The starting design is a nanobody modelled against a bacterial YbjN domain-containing protein, with all three CDR loops resting on a surface made mostly of strands.

Target sequence: MVTREDIQSFIDRLDGMVQEVEEVQPGLWLIQTSESAEVVVHFNPSVVVLRVRVMEPPADESRRRELYRELLELNASDLVHGSYGLEGDHVVLTDALELESLDFSEFQASFDSILLALASHMGALAPYRER

Starting design: QVQLQESGGGLEQPGGSLRLSCATSGVSVSSLIIGWYRQAPGKQRELVATFRGERLIYYADFVEGRFTISRDNAKNTVYLQMNGLRPEDTAVYYCHALKFPDGSNRLDEYWGQGTQVTVSS

This is the structural model for those sequences.
Amino acid sequence: MVTREDIQSFIDRLDGMVQEVEEVQPGLWLIQTSESAEVVVHFNPSVVVLRVRVMEPPADESRRRELYRELLELNASDLVHGSYGLEGDHVVLTDALELESLDFSEFQASFDSILLALASHMGALAPYRER
Amino acid sequence: QVQLQESGGGLEQPGGSLRLSCATSGVSVSSLIIGWYRQAPGKQRELVATFRGERLIYYADFVEGRFTISRDNAKNTVYLQMNGLRPEDTAVYYCHALKFPDGSNRLDEYWGQGTQVTVSS
Repeated sequence: MVTREDIQSFIDRLDGMVQEVEEVQPGLWLIQTSESAEVVVHFNPSVVVLRVRVMEPPADESRRRELYRELLELNASDLVHGSYGLEGDHVVLTDALELESLDFSEFQASFDSILLALASHMGALAPYRER
Repeated sequence: QVQLQESGGGLEQPGGSLRLSCATSGVSVSSLIIGWYRQAPGKQRELVATFRGERLIYYADFVEGRFTISRDNAKNTVYLQMNGLRPEDTAVYYCHALKFPDGSNRLDEYWGQGTQVTVSS
């Protein structure tokens, strides 16, 4: 079973895009990236979760419905790892990795996939960022 | 802005129970990483339990299944049910929240005023 210390080691081994890492609670890391994305990594029983806040949904109900449809279509057709979802009042992109047998290459693949998805979906989501 | 108000502390005997409440205003509890820290005399604050997502809950190892965190979104309130209390659980219990910023701001952190839990030996 991968431990909190193992996840810290995985985070330490990330390179390229990582600018700053802070453990803001035991087992909760905030990673600042060069692409201006903030990746939150949190260690939980049986899983580690990588999460990025993508955007606040528009206030207009019709535009929110259009956004949610787009997100579901991206989940189904375009994401290799993780999925878009809602957490409170925000759209998030989340990937949950089971701790049993997790290795660095799997952790790195998840981290890189999240950053790639944010960059490649920027155009598709831009119309919904206006209130 | 975001405000956290604890209640429910008190004096108990070993093996007893207490239920702590954290009433939250200024933001929906469902958008927060929110839970409980404690600080015993002469010790550093330590995380007890927290929601890390809508369905993800973290408990510190020392909880050993004795405490349960829950929330009521309609009341915008988080609870800590504390059973099987021990003298070492004596501490001030703080509601604690992290709010991820909108736009370019960093993570915001909020603390309540604390509520005293005392377990007599």

Numbering is sequential along each chain and follows no antibody scheme. All structures and effects on binding described here are computed predictions, not laboratory measurements.

In CDR2, binder Arg52 hydrogen-bonds to target Gln25 and the backbones of Pro26 and Phe43, and lies against His42. Binder Leu47 and Leu98 also meet target Gln25, while binder Ile33 and Leu56 touch target Leu28 and Val49, respectively. In CDR3, binder Phe100 rests on target Val40 and Arg53.

## Variant 1: R52Y/I57E

Adding R52Y/I57E to the binder should make binding far weaker. Tyrosine cannot reproduce the hydrogen-bond network of binder Arg52, and glutamate puts a charge where Ile57 grazed target Pro45. No reliable pose emerges, and either CDR2 mutation could be responsible.

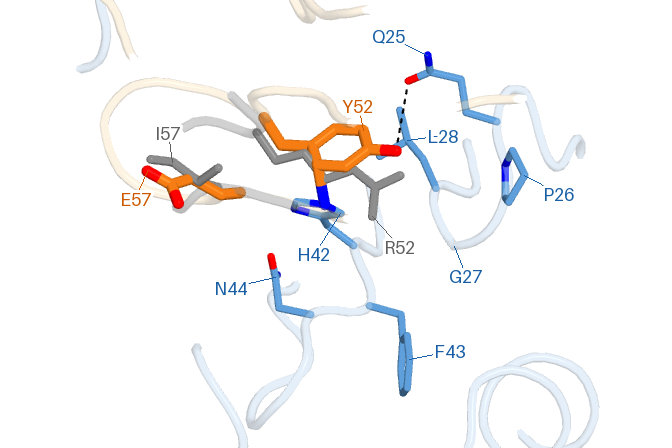
R52Y/I57E near target Gln25, Pro26 and Phe43, with old side chains gray, new ones orange and target residues blue. Here and below, any dashes link polar atoms that lie close in one sampled model; the text goes by what most predictions agree on, which may be fewer bonds.

## Variant 2: T50K/R106S

Swap in T50K/R106S and the nanobody ends up a much weaker predicted binder. Binder Thr50 and Arg106 only brushed target Gln25 and Leu30, respectively. The variant cannot be placed with confidence, and those light contacts do not explain the loss.

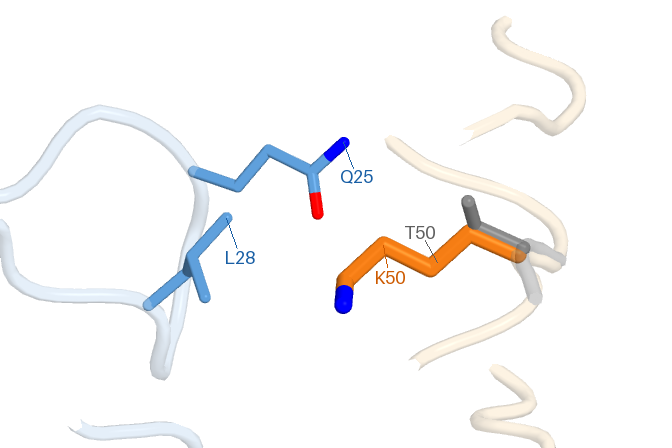
T50K laid onto the earlier design's pose, beside target Gln25 and Leu28.

## Variant 3: L98V

In this model, L98V appears to leave the binder far worse at binding the target. Leu98 in CDR3 lay against target Gln25. The shorter, beta-branched valine may fall short or alter the loop's base, though there is no dependable pose to check.

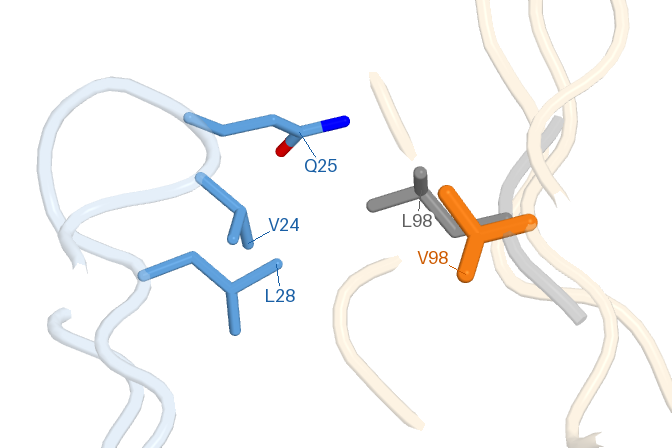
L98V laid onto the earlier design's pose, near target Val24, Gln25 and Leu28.

## Variant 4: R52L

For R52L, the computed result is a large loss relative to the starting design. Leucine's side chain cannot donate hydrogen bonds to target Gln25, Pro26 or Phe43, and no convincing pose remains. This single mutation suggests that binder Arg52 is a polar anchor.

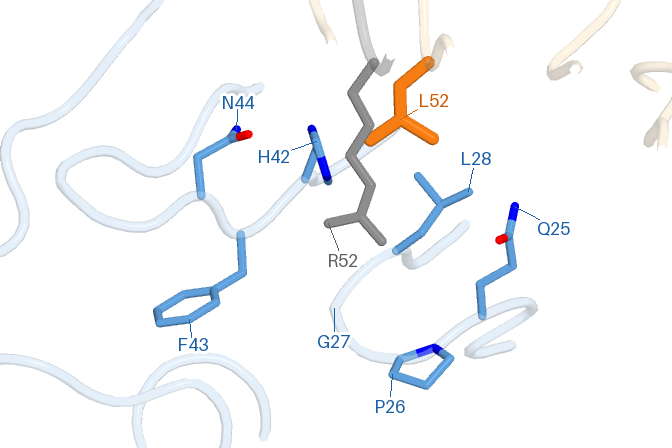
R52L beside target Gln25, Pro26, His42 and Phe43.

## Variant 5: F100W/S104T

Against the target, the F100W/S104T form is predicted to perform better than the starting design. Binder Trp100 keeps phenylalanine's packing with target Val40 and Arg53 and adds Glu38 and Arg51, plausibly because a broad indole suits arginine side chains. Binder Thr104 grazes target Arg53, where serine had no steady partner.

Contacts with target Val24, Val49 and His90 are lost elsewhere. Both mutations carry forward, their separate contributions unresolved here.

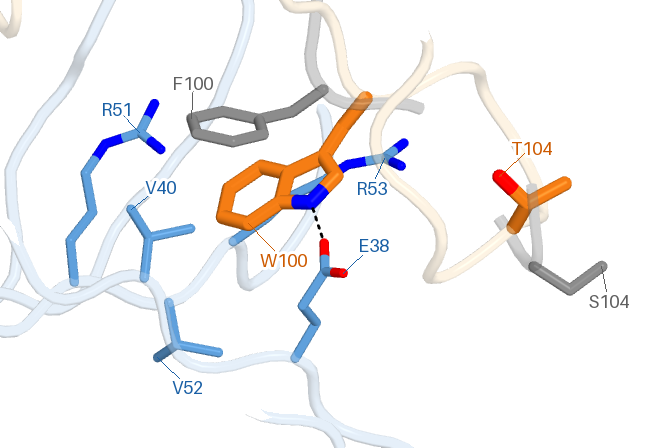
F100W/S104T among target Glu38, Val40, Arg51 and Arg53.

## Variant 6: Y58F

Adding Y58F should make binding tighter than in the best design so far. Binder Tyr58 skimmed target Pro26 and Phe43, and without its hydroxyl the ring skims only Phe43. That hardly explains the gain, although binder Asn105 now meets target Gln32. The mutation is kept.

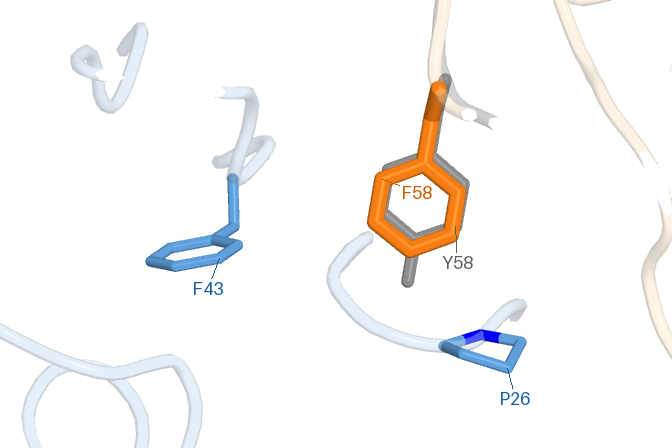
Y58F next to target Pro26 and Phe43.

## Variant 7: T50Y/L98M

With T50Y/L98M swapped in, the nanobody is expected to bind far more weakly. Binder Thr50 and Leu98 both lay at the edge of contact with target Gln25. A bulky ring and a longer, flexible chain might crowd that area, but the pose is too uncertain to tell.

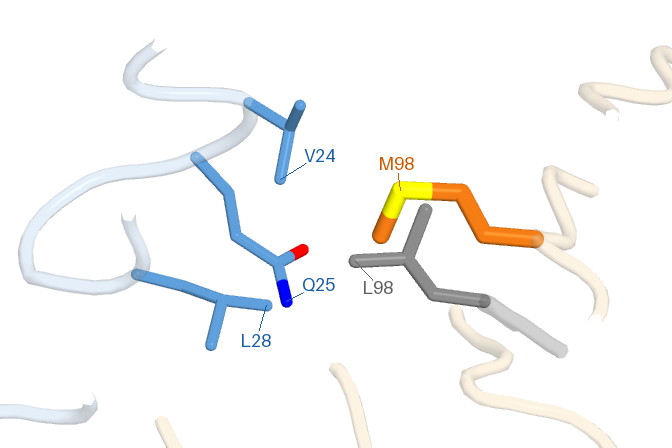
L98M near target Val24, Gln25 and Leu28.

## Variant 8: S31F/L56F

In the model, S31F/L56F appears to leave the binder better at binding the target. Binder Ser31 had no steady contact, whereas Phe31 lies on the target's Glu87 and Gly88. Binder Leu56 met only target Asn44, while Phe56 covers His42, Asn44, Val47 and Val49, a partly hydrophobic patch that plausibly suits a ring.

Elsewhere, binder Tyr37 gains a hydrogen bond to target Gln25, and binder Phe58 settles on target Pro26. Binder Trp100 trades target Val40 for His90, and binder Asn105 leaves target Gln32. Both mutations carry forward, with neither credited alone.

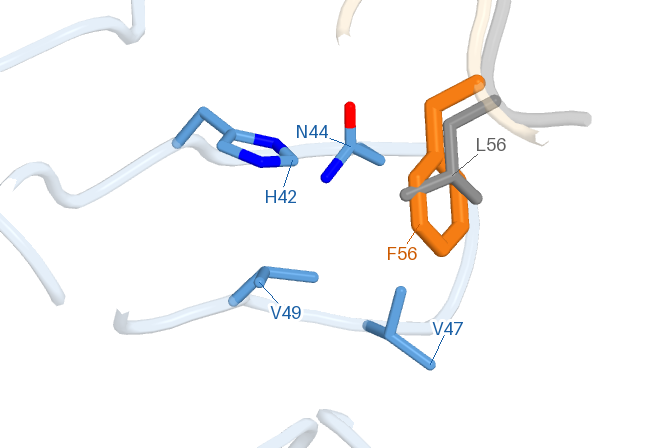
L56F against target His42, Asn44, Val47 and Val49.

## Variant 9: W100H/T104N

For W100H/T104N, predicted binding shows a loss relative to the best design so far. Binder Trp100 spanned target Arg51, Arg53, His90 and Val92, but the smaller histidine keeps only Arg53. Binder Asn104 also lacks threonine's backbone hydrogen bond to that arginine, so either mutation may contribute.

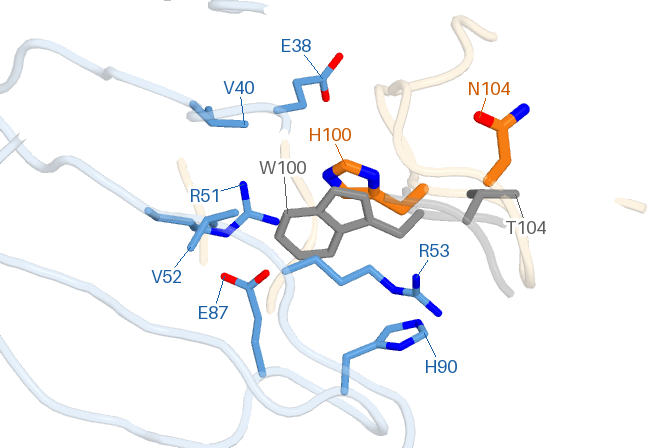
W100H/T104N near target Arg51, Arg53 and His90.

## Variant 10: T50S

The T50S form is modelled to perform worse than the best design so far. Binder Ser50 hydrogen-bonds to target Gln25, which threonine only brushed, but binder Tyr37 loses its own bond to Gln25. Binder Phe58 and Gly103 also lose contacts, so the new bond may cost more than it returns.

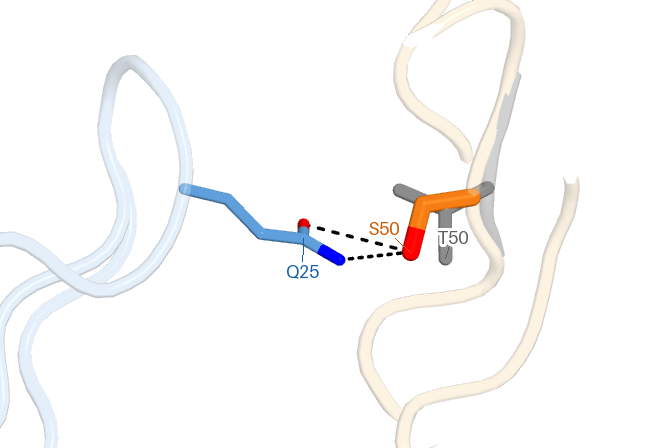
T50S beside target Gln25.

## Variant 11: T104P/R106Y

Adding T104P/R106Y should make binding much weaker. Binder Arg106 formed a salt bridge with target Glu38 and a hydrogen bond to Gln32, whereas neutral tyrosine merely grazes Glu38. Binder Pro104 loses the backbone bond to target Arg53. Lost charge pairing and a constrained CDR3 are both plausible causes.

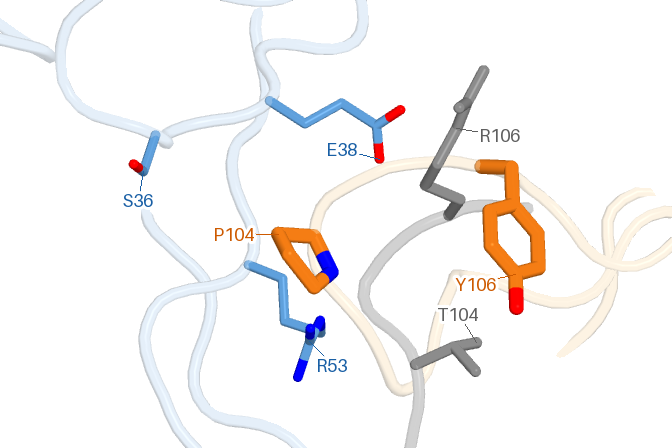
T104P/R106Y near target Ser36, Glu38 and Arg53, with the old binder laid onto the new pose.

## Variant 12: F56I/W100Y

Swap in F56I/W100Y and the prediction is a far weaker binder. Binder Ile56 holds target His42 and Asn44 but loses Val47 and Val49. Binder Tyr100 retains only target Arg53 of tryptophan's partners. Coverage shrinks at both patches, which probably accounts for the drop.

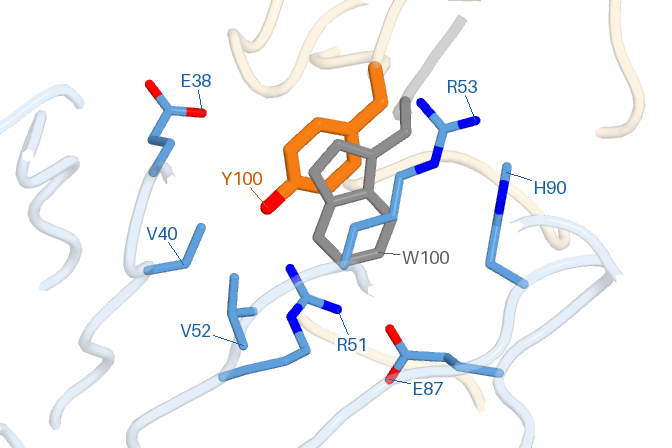
W100Y near target Arg51, Arg53 and His90.

## Variant 13: T50I/R52G

As modelled, T50I/R52G leaves the binder far worse at binding, with no trustworthy pose. Glycine removes the side chain that linked target Gln25, Pro26 and Phe43, and isoleucine removes a hydroxyl near Gln25. This fits an anchoring role for binder Arg52 without isolating it.

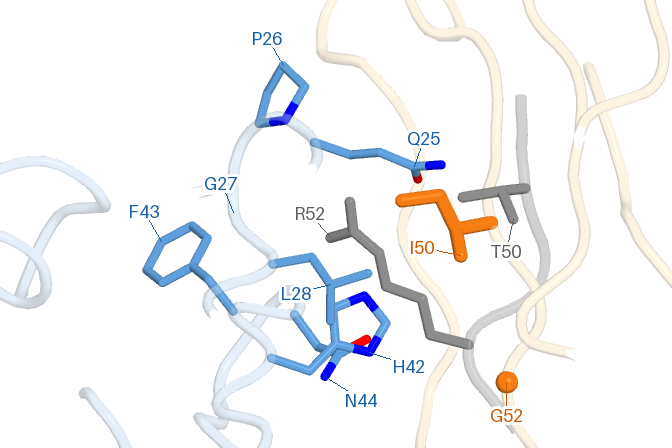
T50I/R52G near target Gln25, Pro26, Leu28 and Phe43.

## Variant 14: F31Y/F56V

Computed binding for F31Y/F56V shows a large loss against the best design so far. Tyrosine adds a hydroxyl to the ring that lay on target Glu87 and Gly88, and valine probably cannot span the patch binder Phe56 covered. With no reliable pose, the cause stays open.

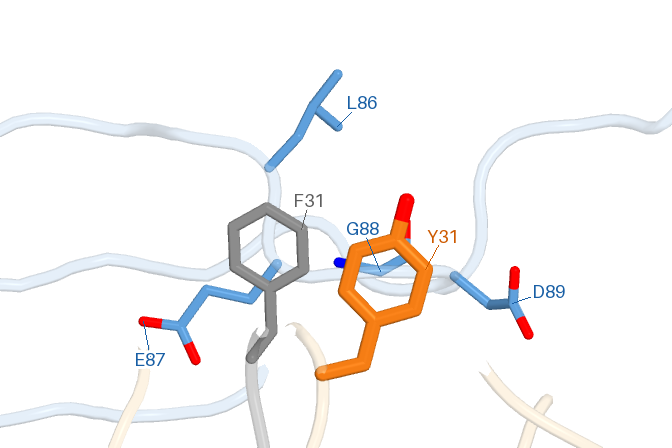
F31Y laid onto the earlier design's pose, beside target Leu86, Glu87, Gly88 and Asp89.

## Variant 15: W100E

Against the target, the W100E form is expected to do worse than the best design so far. Binder Glu100 forms salt bridges with target Arg51 and Arg53 but gives up His90 and Val92. Matching the charges apparently does not repay the loss of tryptophan's broad surface.

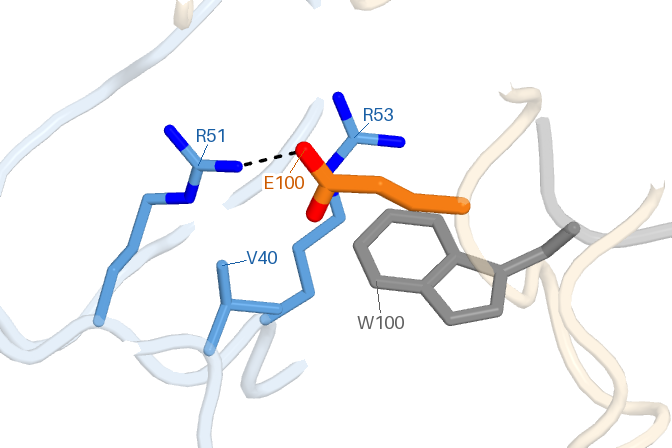
W100E near target Val40, Arg51 and Arg53, with the old binder laid onto the new pose.

## Variant 16: W100F

Introducing W100F should make binding weaker. The restored phenylalanine rests on target Val40 in place of Arg51, Arg53, His90 and Val92, and binder Phe31, Tyr37 and Phe58 lose contacts too. This reversal isolates tryptophan's predicted advantage in the present background.

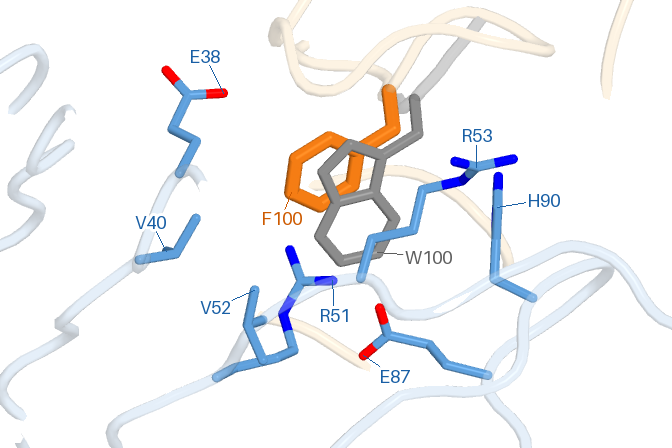
W100F among target Val40, Arg51, Arg53 and His90.

## Variant 17: F56I/L107V

With F56I/L107V, the nanobody ends up a far weaker binder in the prediction. Isoleucine replaces the ring over target Val47 and Val49. Valine shortens binder Leu107, which lay on target Val40 and bonded through its backbone to Glu38. Both may reduce hydrophobic contact, but no credible pose confirms it.

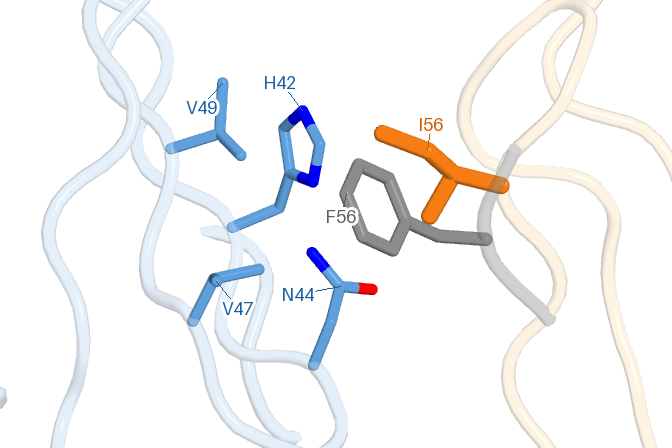
F56I near target His42, Asn44, Val47 and Val49.

## Variant 18: F56E/D102T

In this model, F56E/D102T appears to leave the binder much worse at binding. The binder's new glutamate keeps target His42 and Asn44 but loses Val47 and Val49, poor partners for a charge. Binder Thr102 hydrogen-bonds to target Glu56, replacing aspartate's like-charge approach. Any benefit seems outweighed, and binder Trp100 also slips off target His90 and Val92.

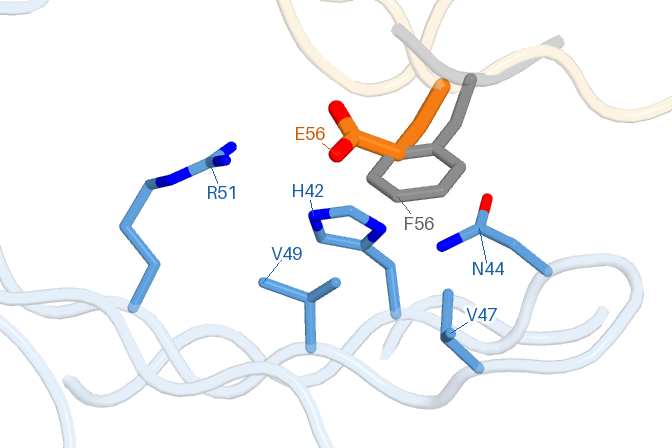
F56E near target His42, Asn44, Val47, Val49 and Arg51.

## The final design and what the target favors

The best design overall is variant 8, which carries S31F/L56F/Y58F/F100W/S104T. It is predicted to bind far better than the starting design, with moderate confidence in the modelled interface.

Final design: QVQLQESGGGLEQPGGSLRLSCATSGVSVSFLIIGWYRQAPGKQRELVATFRGERFIFYADFVEGRFTISRDNAKNTVYLQMNGLRPEDTAVYYCHALKWPDGTNRLDEYWGQGTQVTVSS

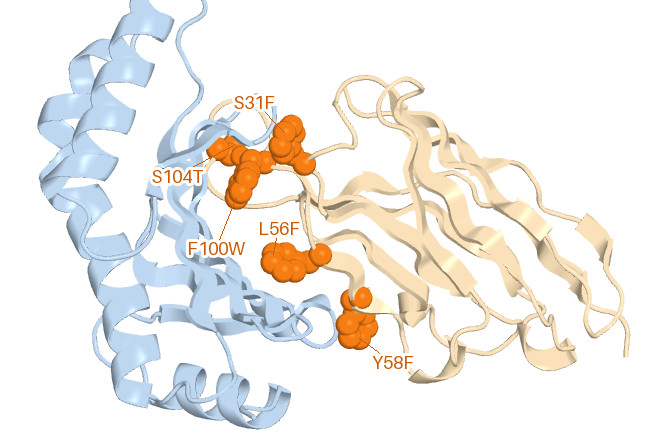
The whole final complex, with the target pale blue, the binder pale orange and side chains that differ from the start as orange spheres.

The predictions favor a polar anchor combined with broad aromatic contacts. On the binder, that means arginine at 52 to hydrogen-bond with target Gln25, Pro26 and Phe43, and tryptophan at 100 to cover target Arg51, Arg53, His90 and Val92. Phenylalanine is preferred to tyrosine at binder position 58, and Thr50 and Leu98 are best retained despite their modest contacts.

On the evidence of paired mutations only, the predictions also favor binder Phe56 over target Val47 and Val49, binder Phe31 on target Glu87 and Gly88, and binder Arg106 opposite target Glu38. They disfavor replacing binder Arg52, putting smaller or charged side chains at 56 or 100, and accepting a new hydrogen bond or salt bridge at the expense of the surrounding packing.